Mutating a Nanobody Against a MerR Family Regulator

A lone cysteine sits just past a helix bearing a threonine and an arginine, near the end of this sequence from a MerR family transcriptional regulator of Nocardia. Together with a neighboring leucine-rich helix, that stretch formed the site for a 122-residue nanobody. All structures and binding changes described here came from computation, and none was observed in an experiment.

Target sequence: MDDDMLFTIGALAERTGLTVKTIRFYSDKGIVPPTAHSPTGYRLYDADAAARLELVRTLRELGIGLSTVARCWRTRPL

Starting nanobody: QVQLVESGGGLVQAGGSLRLSCAASGLTSNVVLRGWFRQAPGKEREFVAAIFTGGRITYADSVKGRFTISRDNSKNTQYLQMNSLKPEDTAVYYCAAVEMSSGPDGRVTVYWGQGTQVTVSS

Folding the sequences together gives this model.
């Protein structure tokens, strides 16, 4: 039921502890692209995108390089 | 209950080799990555090597060309072959697994083993 919930970039920042700037950077690089845009152009993210962002944060905290983290999506296609 | 159990550590002379094993139980299909980390006395834990569930492998620069990570999925076990060992490789080696569940309350969880000591003498 709540699988259709969409998060704003601000909600993701609160959830992950990452800055809005960092999340936007990951979106612009295609690491965690937005799921959709609102009618006014805001970036929106579904639950899978939010989980991927949590994974990126965790792997980076473990010391795994960003280029390697970016490639992890090819092991779990969504 | 997730358990990770390392083995294969010990004392070895510089230039020697060791093979570490990490047997796992209780992991689910949510596993994204399994890997090895190490911690030397007085230092922070550092990344050594990882294998993603899809088979992609990555190494820390300090071990590239000397260490090889591999897995045996039928035994839920991963291995770290360590060749050309140096005194600087002396540390407690930990295996780890990362799981990610999806959905609105999705969680990323890191599981750690107890660690196995590797000591490289000059």
């Amino acid at each position: 039921m709540d699988d259709d919930m969409l998060f704003t970039i601000g909600a993701l920042a609160e959830r992950t502890g990452l800055t809005v700037k960092t999340i936007r950077f990951y979106s612009d690089k295609g690491i965690v692209p937005p799921t959709a845009h609102s009618p006014t152009g805001y970036r929106l993210y579904d639950a899978d995108a939010a989980a991927r962002l949590e994974l990126v944060r965790t792997l980076r905290e473990l010391g795994i390089g960003l280029s390697t983290v970016a490639r992890c999506w090819r092991t779990r296609p969504l | 209950q997730v358990q990770l159990v390392e083995s294969g550590g010990g004392l070895v002379q510089a230039g020697g080799s060791l093979r570490l094993s990490c047997a796992a139980s209780g992991l689910t299909s949510n596993v994204v990555l399994r890997g090895w980390f190490r911690q030397a006395p007085g230092k922070e834990r550092e990344f050594v090597a990882a294998i993603f569930t899809g088979g992609r492998i990555t190494y820390a620069d300090s071990v590239k060309g000397r260490f090889t990570i591999s897995r045996d999925n039928s035994k839920n076990t991963q291995y770290l072959q360590m060749n050309s060992l140096k005194p600087e490789d002396t540390a407690v080696y930990y295996c780890a697994a990362v799981e990610m569940s999806s959905g609105p309350d999705g969680r990323v969880t890191v599981y750690w083993g107890q660690g196995t000591q590797v000591t490289v003498s000059s």

Residues are numbered sequentially along each chain, not by an antibody convention. Each trial mutated the nanobody and was compared with the incumbent, the best design up to that point, which was initially the starting sequence.

Trial 1. Two CDR2 residues changed together: Phe52 to His and Arg56 to Phe. Phe52 had rested against the target's Leu59, Thr68 and Cys72, while Arg56 lay beside the like-charged target Arg71. The pair was predicted to weaken binding and was dropped. His52 touched only Cys72, and Phe56 met Arg71 and Cys72. Lost packing may have outweighed any relief of charge repulsion, although the two effects could not be separated.

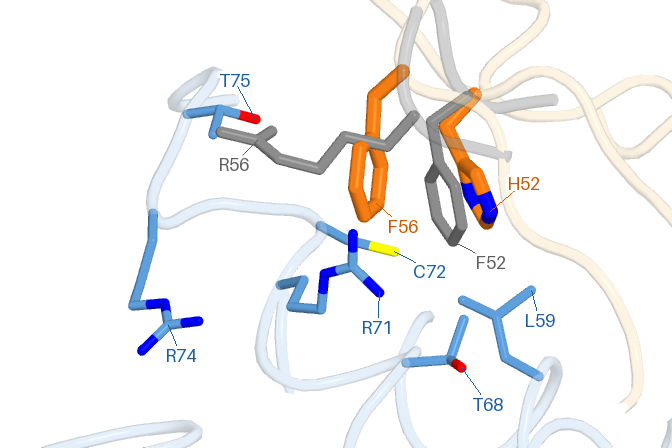
Phe52 to His and Arg56 to Phe near target Leu59, Thr68, Arg71 and Cys72, with old side chains in gray, new ones in orange and target residues in blue. Dashes in these pictures mark polar contacts in a single prediction; some don't hold up in repeat predictions, and the text doesn't count them.

Trial 2. The mutations were Arg56 to Tyr and Thr58 to Ser, both in CDR2. Arg56 had faced the target's Arg71, and Thr58 had hydrogen-bonded to the target's Thr68. Predicted binding was stronger, and this design became the incumbent. Tyr56 lay against both Thr68 and Arg71, Ser58 kept the hydrogen bond, and the nanobody's Leu33 replaced Phe52 against target Leu59. A neutral ring plausibly suited Arg71 better than a second positive charge did, but neither mutation was tested alone.

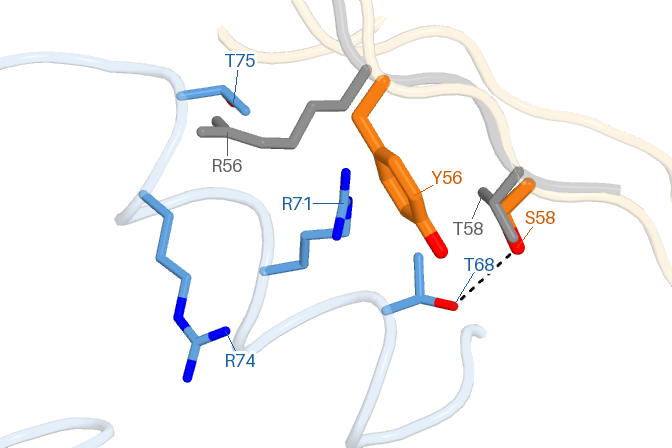
Arg56 to Tyr and Thr58 to Ser beside target Thr68 and Arg71.

Trial 3. Phe52, now touching the target's Thr68 and Cys72, was changed to Glu. This variant was less likely to bind, by the model, and was set aside. Glu52 kept the Cys72 contact and hydrogen-bonded to target Thr75, but left Thr68, while the nanobody's Leu33 lost target Leu59. In this setting, the new bond apparently did not repay the lost packing.

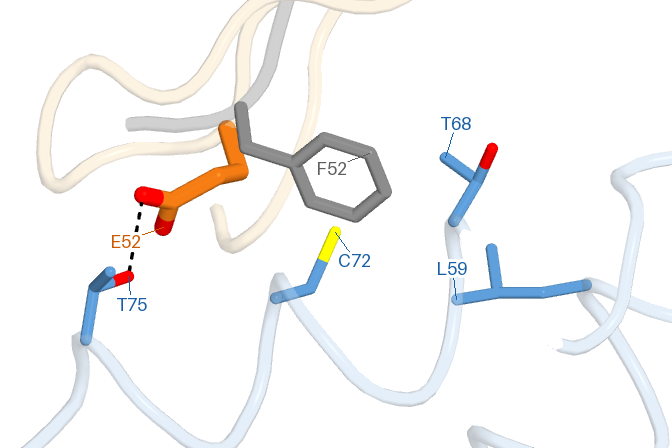
Phe52 to Glu among target Leu59, Thr68, Cys72 and Thr75.

Trial 4. In CDR3, Met100 to Phe replaced a flexible side chain that lay on the target's Ala51 and Leu55. Predicted binding was about the same, so the incumbent stayed. Phe100 kept both contacts and added target Arg52, but the nanobody's Val32 came away from Leu55. The gain and loss may have canceled.

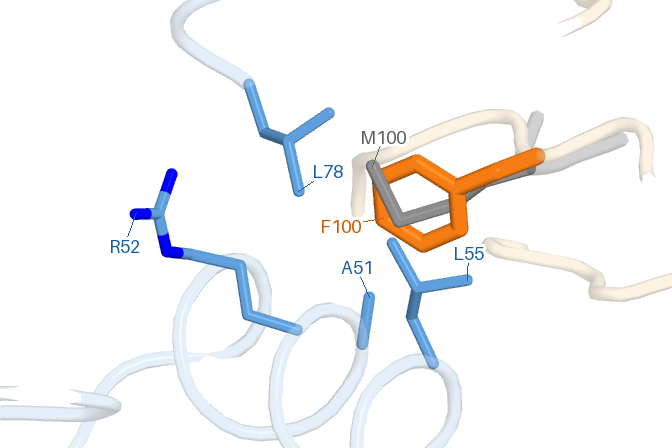
Met100 to Phe next to target Ala51, Arg52 and Leu55.

Trial 5. Ser58 to Ala removed the hydroxyl that bonded to the target's Thr68. The change was computed to be roughly neutral and was not kept. Ala58 still touched Thr68, suggesting that the hydrogen bond contributed little, perhaps because water could satisfy the same groups.

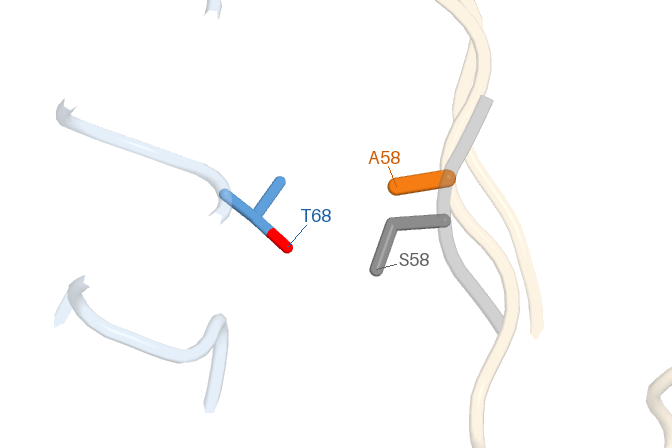
Ser58 to Ala opposite target Thr68.

Trial 6. Val31 to Ile in CDR1 was combined with Gly103 to Thr in CDR3. Val31 had made a backbone hydrogen bond to the target's Arg76, and Gly103 had only grazed target Ala47. The model predicted little change in binding, and the incumbent stood. Neither new residue held a lasting contact, although the nanobody's Asp105 gained a backbone hydrogen bond to target Arg15. The added bulk seemed to find nothing to rest on.

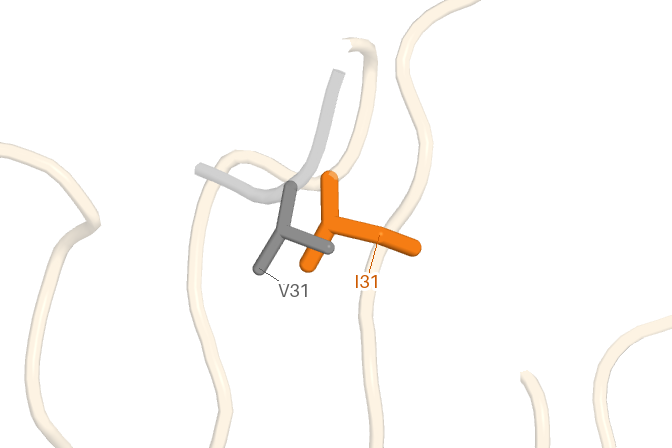
The nanobody's Val31 to Ile mutation in close-up.

Trial 7. Met100, still on the target's Ala51 and Leu55, became Gln. The mutation was predicted to strengthen binding and was carried forward. Gln100 touched Ala51 and hydrogen-bonded to its backbone, while the nanobody's Val110 gained contact with target Leu62. Glutamine has about the reach of methionine but ends in a neutral amide, which probably supplied an anchor that a nonpolar side chain could not.

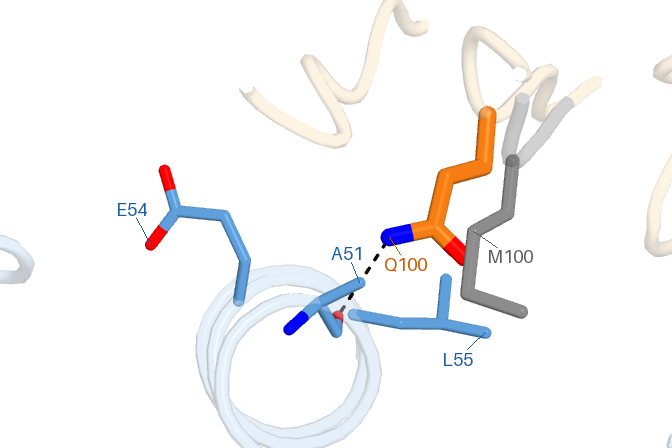
Met100 to Gln beside target Ala51, Glu54 and Leu55.

Trial 8. Phe52 to Glu was tried again, now with Gln100 present, and again replaced a ring lying on the target's Thr68 and Cys72. This time the variant was predicted to bind better, and it became the incumbent. Glu52 itself touched only Cys72, but CDR1 found new partners: Val32 met target Cys72 and Arg74, and Leu33 moved from target Leu59 to Ile64. The benefit may have come from this repacking. Because only residue 100 distinguished the design from that of trial 3, the value of Glu52 evidently depended on CDR3.

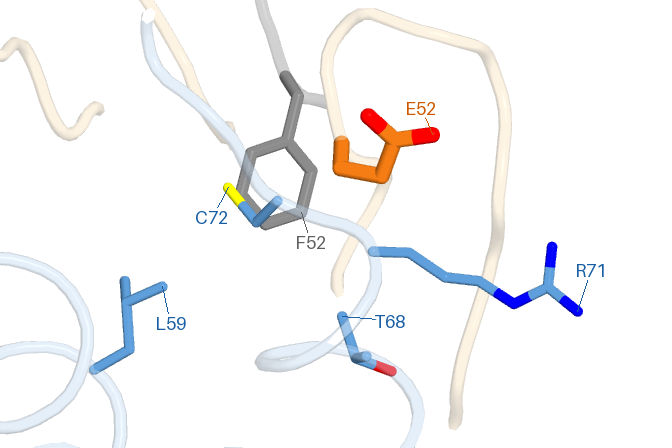
Phe52 to Glu with target Leu59, Thr68, Arg71 and Cys72.

Trial 9. Ser102 of CDR3, which just brushed the target's Arg74, was mutated to Glu. Predicted binding hardly moved, and Ser102 was retained. Glu102 rested on target Pro77 and formed no salt bridge, so the nearby arginines apparently offered its charge little reward.

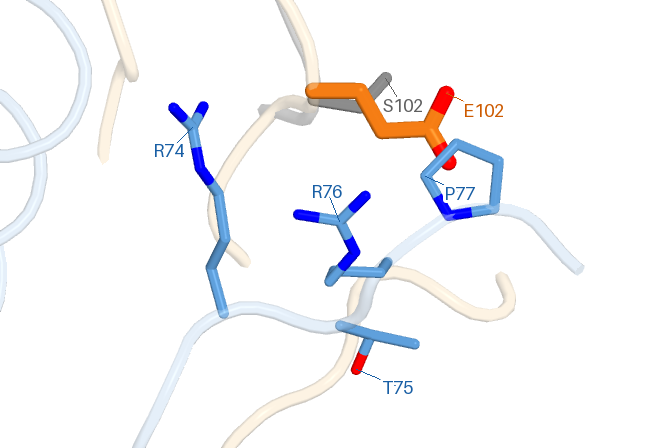
Ser102 to Glu near target Arg74, Arg76 and Pro77.

Trial 10. Tyr56 to Leu exchanged the ring lying on the target's Thr68 and Arg71 for a branched aliphatic group. The mutation was computed to be unfavorable and was discarded. Leu56 touched Arg71 and Cys72 but missed Thr68, as Phe56 had in trial 1. The nanobody's Val32 and Leu33 both lost Cys72, and Val32 also lost target Arg74. Tyrosine probably helped by spanning Thr68 and Arg71 while leaving Cys72 accessible to CDR1.

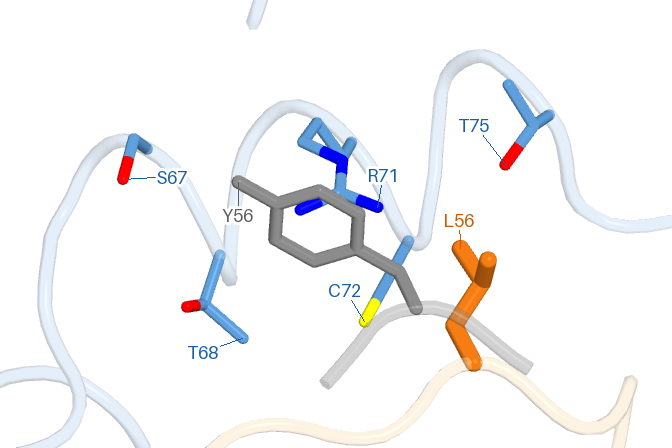
Tyr56 to Leu against target Thr68, Arg71 and Cys72.

Trial 11. Gln100 was changed to Arg. In the incumbent, it bonded to the backbone of target Ala51 and lay against target Leu55 and Arg74. Predicted binding was much weaker, so Gln100 stayed. Arg100 formed a salt bridge with target Asp48 and touched Leu55 and Trp73, but the Ala51 bond disappeared. So did the backbone hydrogen bonds from the nanobody's Ser101 and Gly103 to Arg74, along with Val32's contact there. The long, positive side chain likely disturbed the fit around Arg74, at a cost that the salt bridge could not cover.

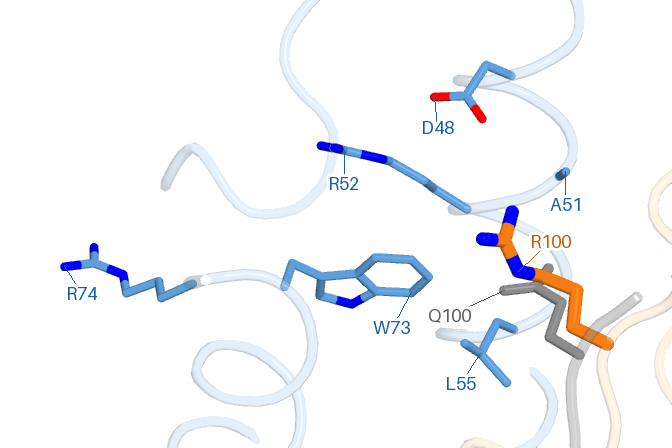
Gln100 to Arg among target Asp48, Ala51, Leu55, Trp73 and Arg74.

Trial 12. Gln100 to Asp put a shorter, negative side chain in place of the amide bonded to target Ala51. This variant was predicted to bind far worse and was rejected. Asp100 still touched target Leu55 and Arg74, but the Ala51 bond was lost, as were the bonds from the nanobody's Ser101 and Gly103 to Arg74. A carboxylate cannot donate a hydrogen bond to a backbone carbonyl. With both charges faring poorly, the position appeared to need a neutral group.

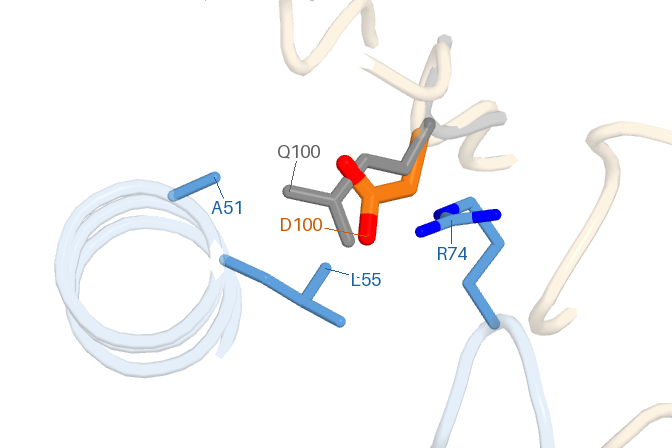
Gln100 to Asp near target Ala51, Leu55 and Arg74.

Trial 13. In CDR1, Val32 to Lys altered a residue nestled against the target's Cys72 and Arg74. The mutation was predicted to weaken binding, and the incumbent remained. Lys32 touched target Leu55 instead. The nanobody's Leu33 lost Cys72, and Gln100 shifted from Leu55 and Arg74 toward target Ala51. A long cation probably fitted poorly where a compact hydrophobic group had sat beside an arginine.

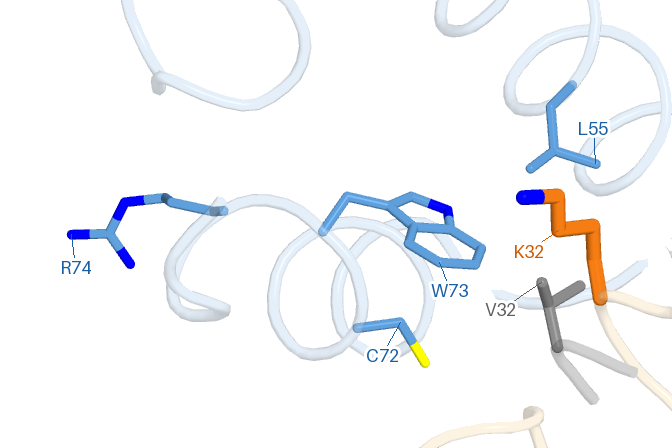
Val32 to Lys with target Leu55, Cys72, Trp73 and Arg74.

Trial 14. Gln100 to Ile substituted a branched hydrocarbon for the side chain that bonded to target Ala51 and touched Leu55 and Arg74. By the model, the variant was less likely to bind, and it was not adopted. Ile100 contacted all three residues and target Trp73 as well, but it could not make the hydrogen bond, and the nanobody's Val110 lost target Leu62. Broader packing seemed a poor substitute for the amide.

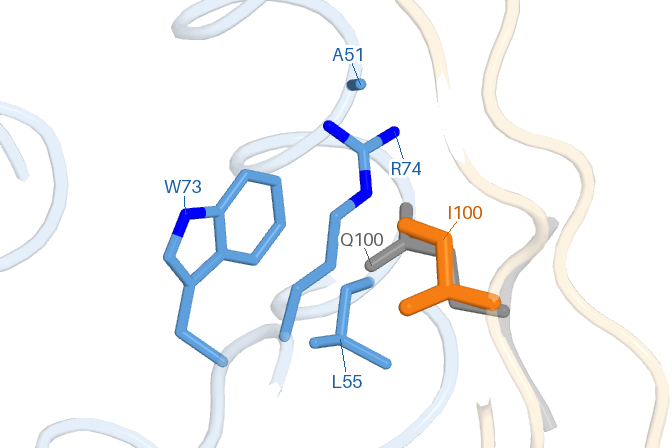
Gln100 to Ile beside target Ala51, Leu55, Trp73 and Arg74.

Trial 15. Pro104 of CDR3, by now in only slight contact with the target's Ala47, was mutated to Val. Predicted binding was essentially unchanged, and the proline was kept. Val104 touched target Asp3, a peripheral contact that presumably mattered little.

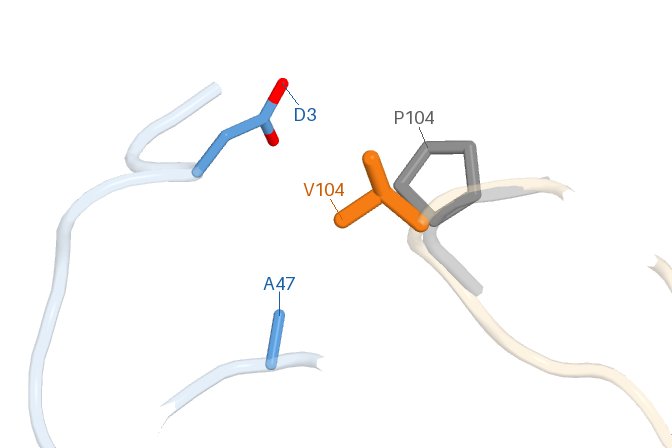
Pro104 to Val near target Asp3 and Ala47.

Trial 16. Ser101 to Asp changed a CDR3 residue that made a backbone hydrogen bond to the target's Arg74. The variant was predicted to bind about as well as the incumbent and did not replace it. Asp101 preserved the bond, which probably did not depend on its side chain. The nanobody's Glu52 also gained a salt bridge to target Arg76, and the contacts did not explain why this brought no advantage.

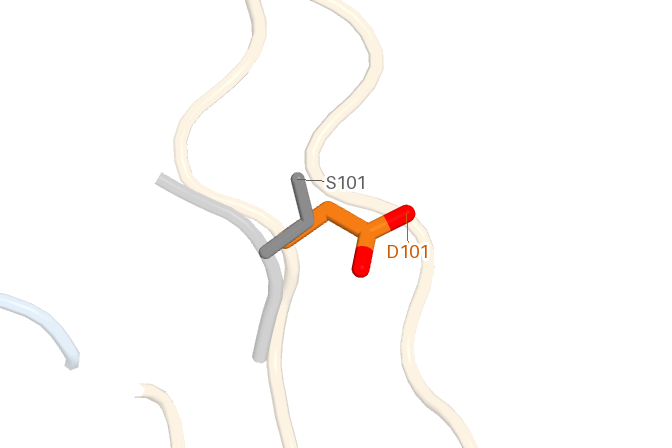
The nanobody's Ser101 to Asp mutation in close-up.

The best design overall was that of trial 8, carrying Phe52 to Glu, Arg56 to Tyr, Thr58 to Ser and Met100 to Gln. It was predicted to bind far better than the starting nanobody, and its interface was modeled with confidence.

Final nanobody: QVQLVESGGGLVQAGGSLRLSCAASGLTSNVVLRGWFRQAPGKEREFVAAIETGGYISYADSVKGRFTISRDNSKNTQYLQMNSLKPEDTAVYYCAAVEQSSGPDGRVTVYWGQGTQVTVSS

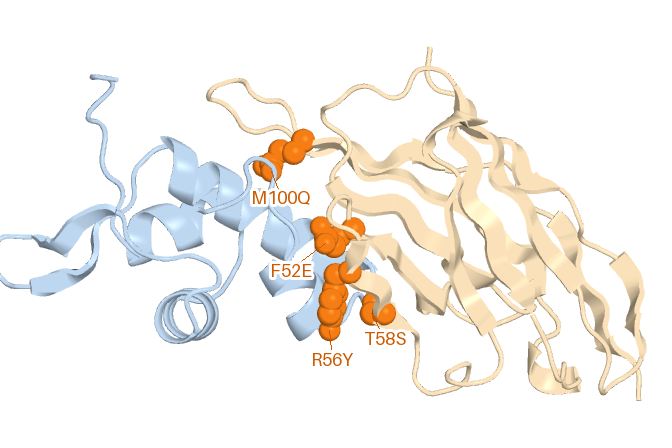
The final complex, with the target in pale blue, the nanobody in pale orange and the side chains that differ from the start as orange spheres.

The predictions favored a hydrophobic core flanked by well-placed polar groups. The nanobody's Leu33, Phe37, Phe47, Val98, Val108, Val110 and Trp112 covered the target surface around Leu55, Leu59, Leu62 and Ile64, although none of them was varied. At binder position 100, the preferred residue was glutamine, neutral and able to bond to the target's Ala51 backbone, with the adjoining loop bonded to target Arg74. Binder position 56 favored tyrosine across target Thr68 and Arg71, and position 32 favored compact valine over lysine beside target Cys72. Glutamate at binder position 52 helped only once Gln100 was present, while position 58 accepted either serine or alanine.

The mutations to avoid, by the model, were above all a charge of either sign at binder position 100, followed by isoleucine there, lysine at 32 and leucine at 56. Those tried at binder positions 31 and 101 to 104 made little predicted difference, and a new salt bridge was not in itself enough to improve a design.